# Reshaping a minibinder for a winged helix protein

A histidine sits in a loop of the target, next to a glycine and close to helices that present leucines and tyrosines. The target is a winged helix DNA-binding domain-containing protein from Bacillaceae, and the binder is a two-helix, 68-residue miniprotein. All structures and binding effects here are computed, not measured, and may be mistaken.

Target sequence: MTDKPLNKLNDLIHGKARLGIMSLLMTYGEGDFSFLKDQLGLSDGNLGAHIRKLEEAGYLDVTKLFQNRKPRTLCRLTNEGKDAYADYLATLEEMLYGKERDNHGDKN

Starting binder: SLKELLKKLKEEYDDYKEFFEELIKRAEKKKGGKQSEKFEKSVKKLGKILLEALAVAMDAVKEELKKQ

Predicted structure:
Amino acid sequence: MTDKPLNKLNDLIHGKARLGIMSLLMTYGEGDFSFLKDQLGLSDGNLGAHIRKLEEAGYLDVTKLFQNRKPRTLCRLTNEGKDAYADYLATLEEMLYGKERDNHGDKN
Amino acid sequence: SLKELLKKLKEEYDDYKEFFEELIKRAEKKKGGKQSEKFEKSVKKLGKILLEALAVAMDAVKEELKKQ
Repeated sequence: MTDKPLNKLNDLIHGKARLGIMSLLMTYGEGDFSFLKDQLGLSDGNLGAHIRKLEEAGYLDVTKLFQNRKPRTLCRLTNEGKDAYADYLATLEEMLYGKERDNHGDKN
Repeated sequence: SLKELLKKLKEEYDDYKEFFEELIKRAEKKKGGKQSEKFEKSVKKLGKILLEALAVAMDAVKEELKKQ
């Protein structure tokens, strides 16, 4: 199929907002709503919708708690989320390096 | 059509390039530290790989268009 060259990419991860969320959490381990919002430059509603999509897919653990009498939403990648992010990166690398053939593996 | 796909890929490339640039800029504005530097390095690597993959996809579409 050639109608979408990037069709192997995970659509839940291949989006600016969700890719940003997962990249931040891969590095920092966890982040609250305010941190993610500030780093990504998103509105409350937009960020919340993306977090919900990732949580529904099983990629995020979302913990809602009170800290110092204020609501706080903590996000952390699940093991499934970490694996899906790694698979996304591997797919990108395959697309990039799969076009460039090994001299030992290809003959003209 | 392949022309519409090529235009969409070009738009994605530009959108992601801007996104990664803004993401790095925001990380630089916040308090620094080893985690912020690690994030910047990781995002730069991700951005390079993703933008190169999009460029490869665009080249593949351009090659297919030449056959038409």

Every substitution is in the binder. Each design is built from the running best, initially the starting binder, and compared with it.

## S36A and L54K

In the binder's second helix, S36 grazes target Y28 and L54 rests against target L6. How would you describe the impact of S36A and L54K on binding?

Strongly negative, by prediction, so both are dropped. A36 still grazes Y28, but K54 leaves L6 and only brushes target H14. Binder L5 and L9 also lose their contacts. A charged lysine probably suits the hydrophobic spot poorly, though S36A may contribute.

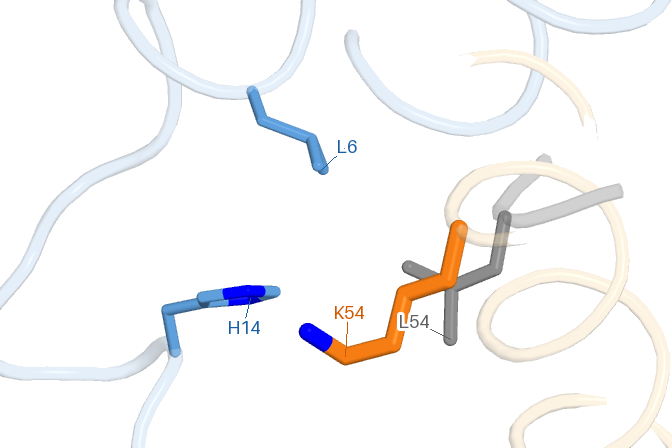
L54K near target L6 and H14, with the old side chain gray, the new one orange and target residues blue. Dashes in these pictures mark polar contacts in a single prediction; some don't hold up in repeat predictions, and the text doesn't count them.

## L5F and A53Q

Binder L5 lies against target P5, while A53 just reaches target L92 and M95. Is it true that L5F with A53Q would impair recognition of the target?

True, recognition is predicted to suffer, and neither is kept. F5 meets target D3 and P5, and Q53 presses against target L6, L92 and M95, but binder L9 loses L6. The polar glutamine may crowd a hydrophobic patch.

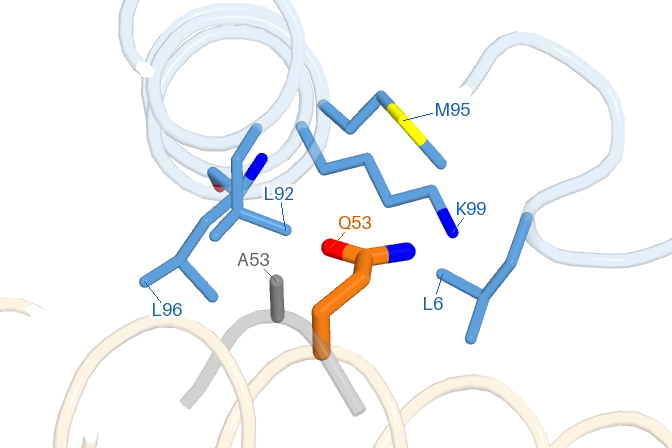
A53Q among target L6, L92, M95 and L96.

## F19W, S36R and D59Q

Binder F19 covers target K16, G20 and L40, S36 skims target Y28, and D59 has no lasting partner. Do F19W, S36R and D59Q affect how the binder binds?

They don't appear to: predicted binding is about level, and the running best stands. W19 hydrogen-bonds to the K16 backbone and trades G20 for target L42, while R36 and Q59 remain peripheral. The larger ring seems to be tolerated in this combination.

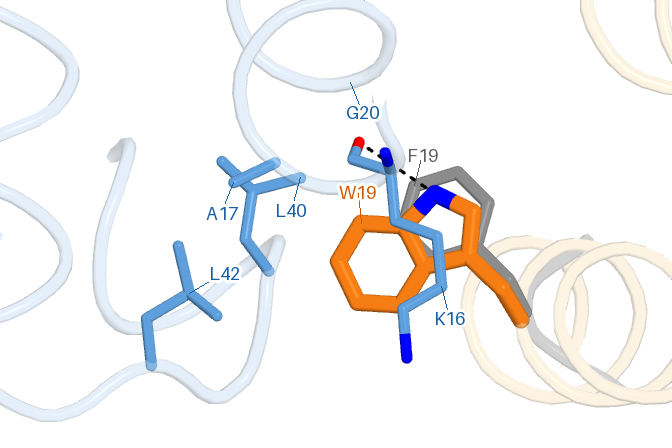
F19W beside target K16, G20, L40 and L42.

## Y16E

Y16, in the binder's first helix, lies along target H14, G15 and K16 and hydrogen-bonds to the G15 backbone. If we swap in Y16E, does the binder hold on any differently?

Yes, it is predicted to lose much of its hold, and tyrosine stays. No reliable bound arrangement emerges. Glutamate might seem a partner for K16, but it probably cannot replace a broad ring lying over the loop.

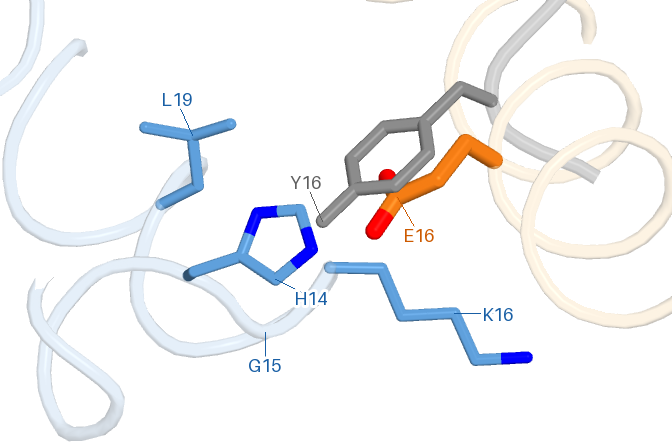
Y16E by target H14, G15 and K16.

## F19W, R26L and E52I

Binder F19 contacts target K16, G20 and L40, R26 skims target D38 through G41, and E52 leans on target L96. What impact would you expect from F19W, R26L and E52I?

A very negative one, the prediction says, so all are discarded. W19 keeps K16 and L40, without its earlier hydrogen bond, while L26 and I52 touch what their predecessors did. The contacts do not explain so large a drop.

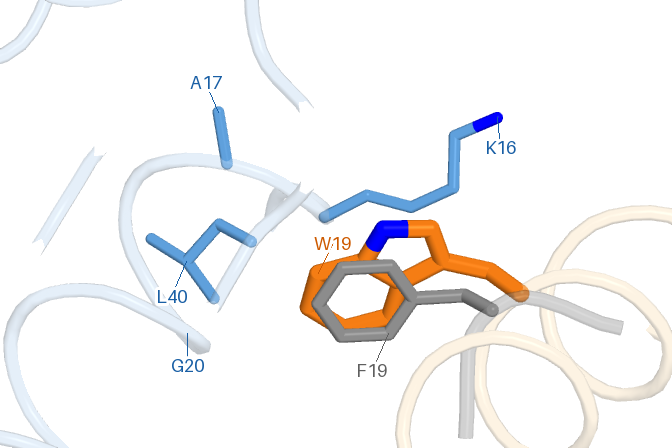
F19W with target K16, G20 and L40.

## L46M and L50A

Midway along the binder's second helix, L46 meets target L19 and L50 meets target L92. Would L46M with L50A impair recognition?

Yes, severely in the prediction, and both leucines stay. The binder cannot be placed with confidence. Alanine may leave a cavity, and flexible methionine may fit less snugly than leucine, but their effects are not separated.

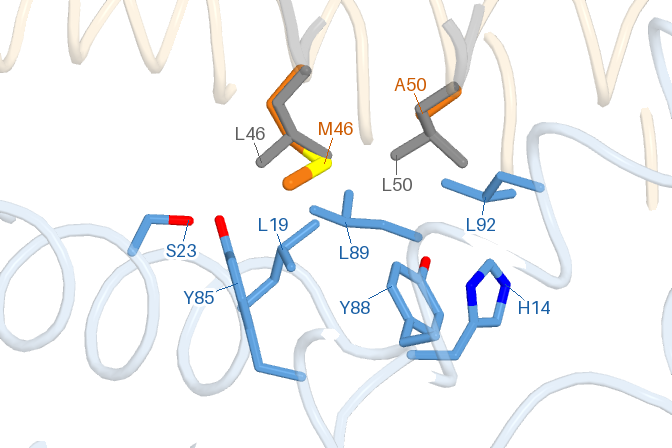
L46M and L50A facing target L19, Y88 and L92.

## L23H, F39W and L54V

Binder L23 brushes target Q39 and L40, F39 nestles among target S23, L24, T27 and Y28, and L54 meets target L6. Do L23H, F39W and L54V affect binding?

They seem to: predicted binding weakens greatly, and none is retained. The modelled complex is too uncertain to read. Added polarity at 23, bulk at 39 or shorter reach at 54 could each be responsible.

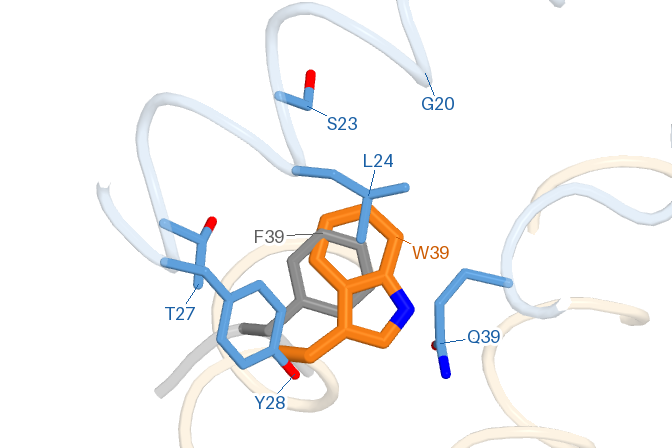
F39W near target S23, L24, T27 and Y28.

## R26D and L46M

Binder R26 hovers by target D38 through G41, and L46 sits against target L19. With R26D and L46M, does the binder hold on differently?

Yes, its predicted hold is far weaker, so both are set aside. Again there is no dependable placement. Aspartate could repel target D38, and L46M has now appeared in two poor designs, though never alone.

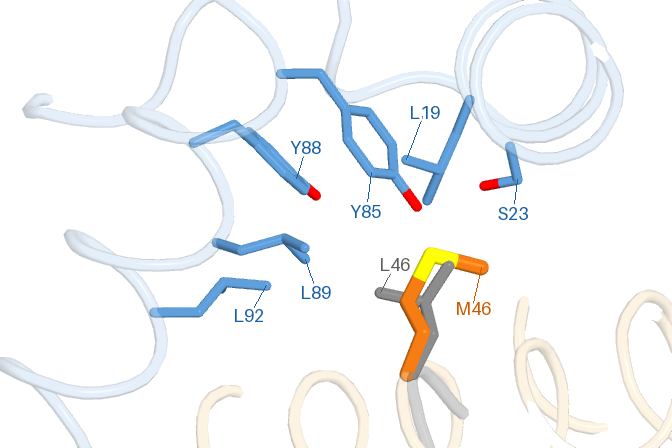
L46M near target L19, S23 and Y88.

## Q35F

Binder Q35, early in the second helix, rests on target Y28. How would you describe the impact of Q35F?

Negative, according to the prediction, and glutamine stays. F35 keeps the Y28 contact and adds a hydrogen bond to it through the backbone. Pairing two aromatic rings sounds attractive, and these contacts do not account for the decline.

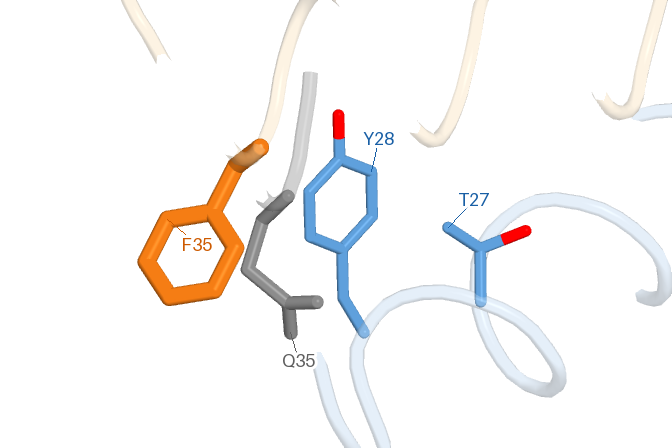
Q35F next to target T27 and Y28.

## Q35W

The same binder glutamine, against target Y28, now becomes tryptophan. Is it true that Q35W would impair recognition?

True, predicted recognition falls sharply, and the substitution is dropped. W35 makes the same contacts as F35, while distant binder L5 loses target P5. A bulky ring here may shift the whole binder, the larger ring more so.

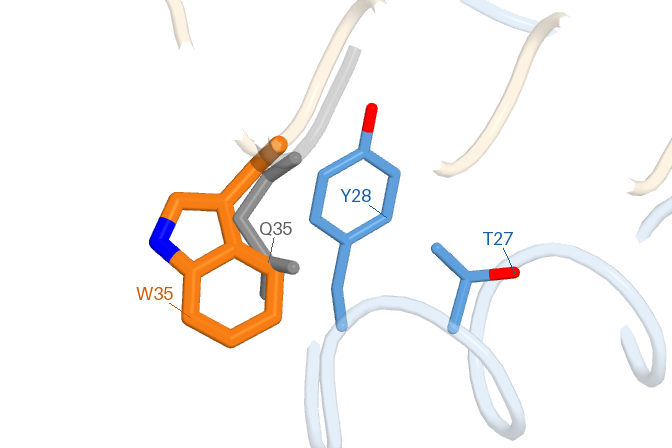
Q35W next to target T27 and Y28.

## L5E

Binder L5 touches P5, near the start of the target chain. Does L5E affect binding?

It seems to: predicted binding improves, and this design becomes the running best. E5 lies against target K4 and forms a salt bridge with it, while binder I49 gains target L96. At this edge, pairing charges appears more useful than a hydrophobic touch.

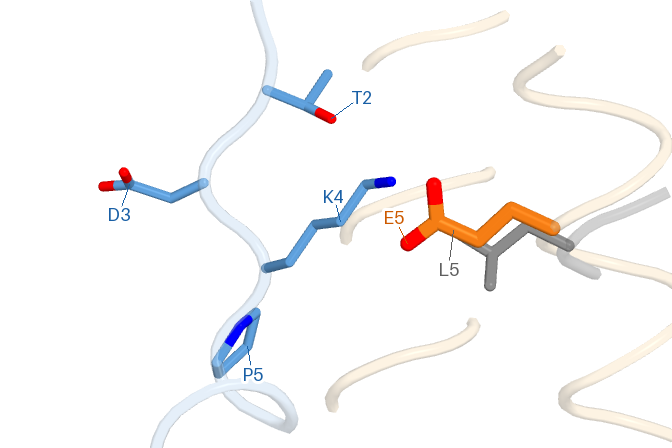
L5E alongside target D3, K4 and P5.

## Y16F, E21Q and K30R

Binder Y16 covers target H14, G15 and K16, E21 has no stable partner, and K30 just reaches target D38 and Q39. If we swap in Y16F, E21Q and K30R, does the hold change?

Yes, the binder is predicted to hold on better, and all three carry forward. F16 covers the same residues without the hydrogen bond to G15, suggesting that the ring matters more than the hydroxyl. Q21 stays clear of the target, and R30 settles against target F35. No single substitution can take the credit.

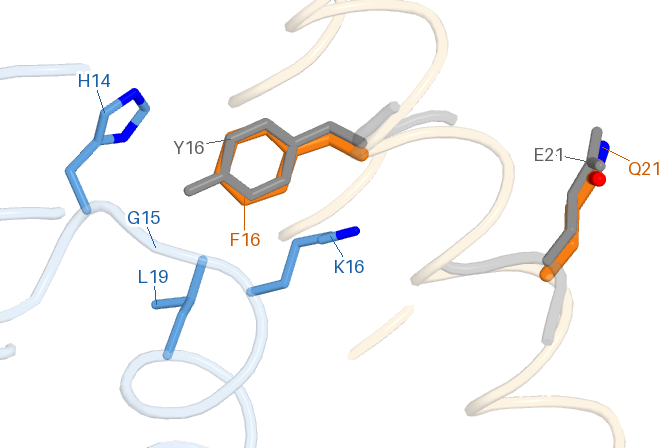
Y16F and E21Q, with target H14, G15, K16 and L19.

## F39L and E52R

Binder F39 spans target S23, L24, T27 and Y28, and E52 adjoins target L96. What is the likely impact of F39L and E52R?

Negative, in the prediction, so neither stays. L39 loses S23, while R52 still meets L96. Leucine may underfill the space that phenylalanine occupies, although the charge reversal at 52 could also matter.

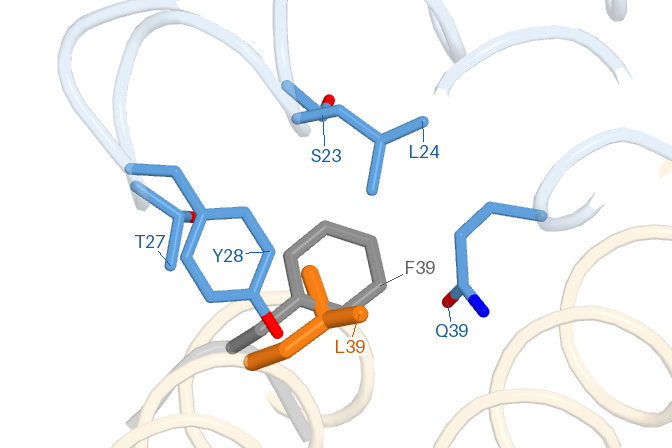
F39L among target S23, L24, T27 and Y28.

## F16P

Binder F16 lies over target H14, G15 and K16. Would F16P impair recognition?

It would, with a large predicted loss, and phenylalanine stays. No trustworthy complex is obtained. Like glutamate, proline removes the aromatic surface, and it may also distort the binder's first helix.

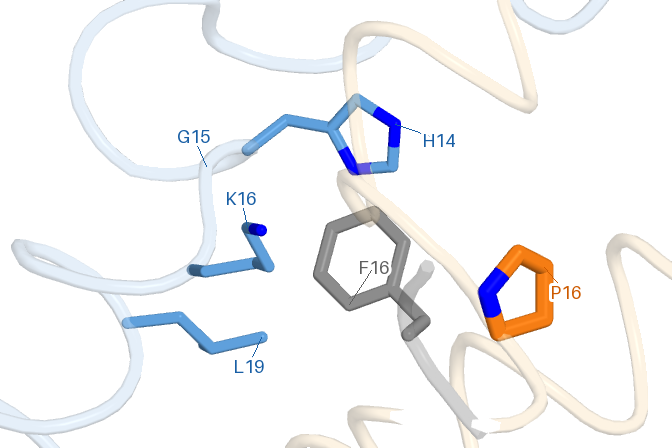
F16P laid onto the earlier design's pose, by target H14, G15 and K16.

## Q35L, L51G and L54I

Binder Q35 meets target Y28, L51 has no persistent target contact, and L54 meets target L6. Do Q35L, L51G and L54I affect binding?

They seem to: predicted binding weakens, and the set is dropped. L35 keeps Y28 and G51 makes no lasting contact, but I54 only grazes L6. Binder L46 loses target L19, though binder F16 gains it. Isoleucine's different branching or a helix loosened by glycine could be the cause.

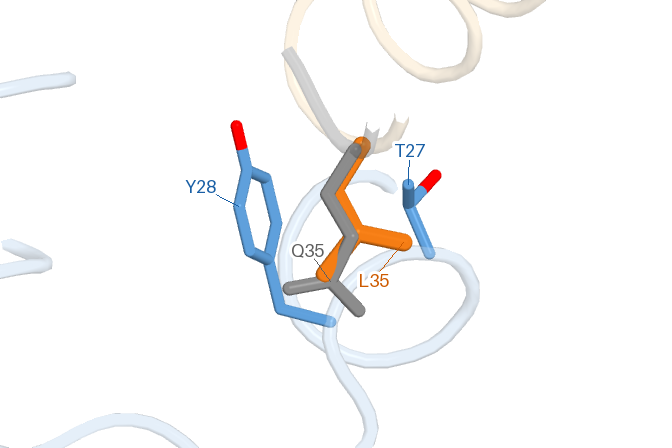
Q35L beside target T27 and Y28.

## R26Y and A53G

In the running best, R26 rests against target Q39 and A53 against target L96. With R26Y and A53G, does the binder hold on differently?

Yes, it is expected to hold far less well, so both are rejected. Y26 and G53 make only glancing contacts, and binder R30 loses target F35. Tyrosine may fit poorly where flexible arginine lay, while glycine removes a useful methyl group.

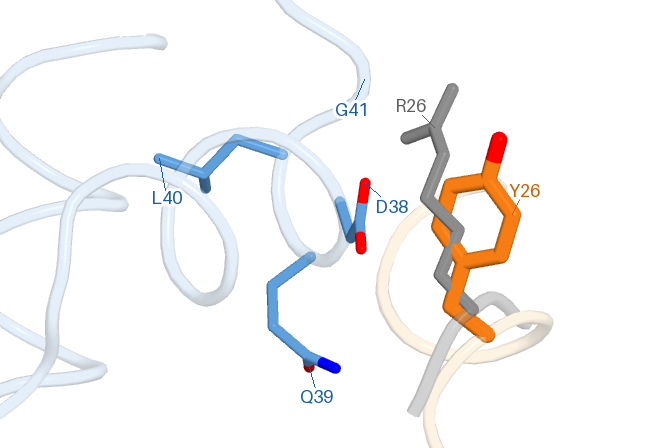
R26Y near target D38, Q39, L40 and G41.

## Q35L and E52G

Binder Q35 touches target Y28, and E52 touches target L96. How would you describe the impact of Q35L and E52G?

Positive, by prediction, and both are kept. L35 stays against Y28, while G52 hardly reaches L96. Binder V56 takes up L96 as I49 and A53 release it, and binder F20 gains target L19. Leucine may suit Y28 without an aromatic ring's bulk, or removing glutamate may let the helix resettle. Neither is tested alone.

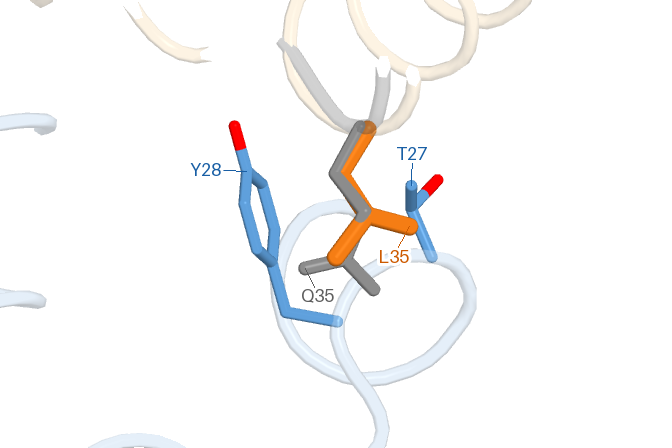
Q35L with target T27 and Y28.

## What this target wants

The best design overall carries L5E, Y16F, E21Q, K30R, Q35L and E52G. It is predicted to bind far better than the starting binder, with a confidently modelled interface.

Its sequence: SLKEELKKLKEEYDDFKEFFQELIKRAEKRKGGKLSEKFEKSVKKLGKILLGALAVAMDAVKEELKKQ

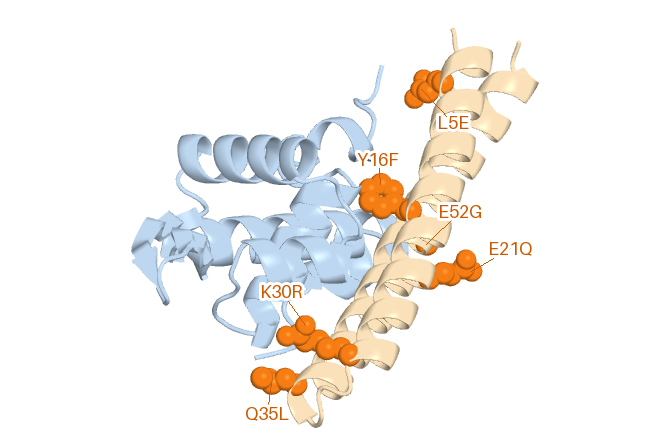
The whole final complex, with the target pale blue, the binder pale orange and side chains that differ from the start as orange spheres.

The predictions favor an aromatic ring at binder position 16, over target H14, G15 and K16, with no need for a hydroxyl. They also favor keeping binder F19 against target G20 and L40, and binder F39 against target S23, L24, T27 and Y28. Leucines at binder positions 46, 50 and 54 cover target L19, L92 and L6, with a small alanine at 53. Evidence for these positions, apart from 16, comes from combined substitutions.

Around that core, the predictions favor binder E5 pairing with target K4. The favored design also has arginines at 26 and 30, against target Q39 and F35, and leucine at 35 against target Y28.

They argue against glutamate or proline at binder position 16 and large aromatics at 35. More tentatively, they discourage replacing R26 or the core leucines. Glycine depends on context, appearing in a predicted gain at 52 but in losses at 51 and 53.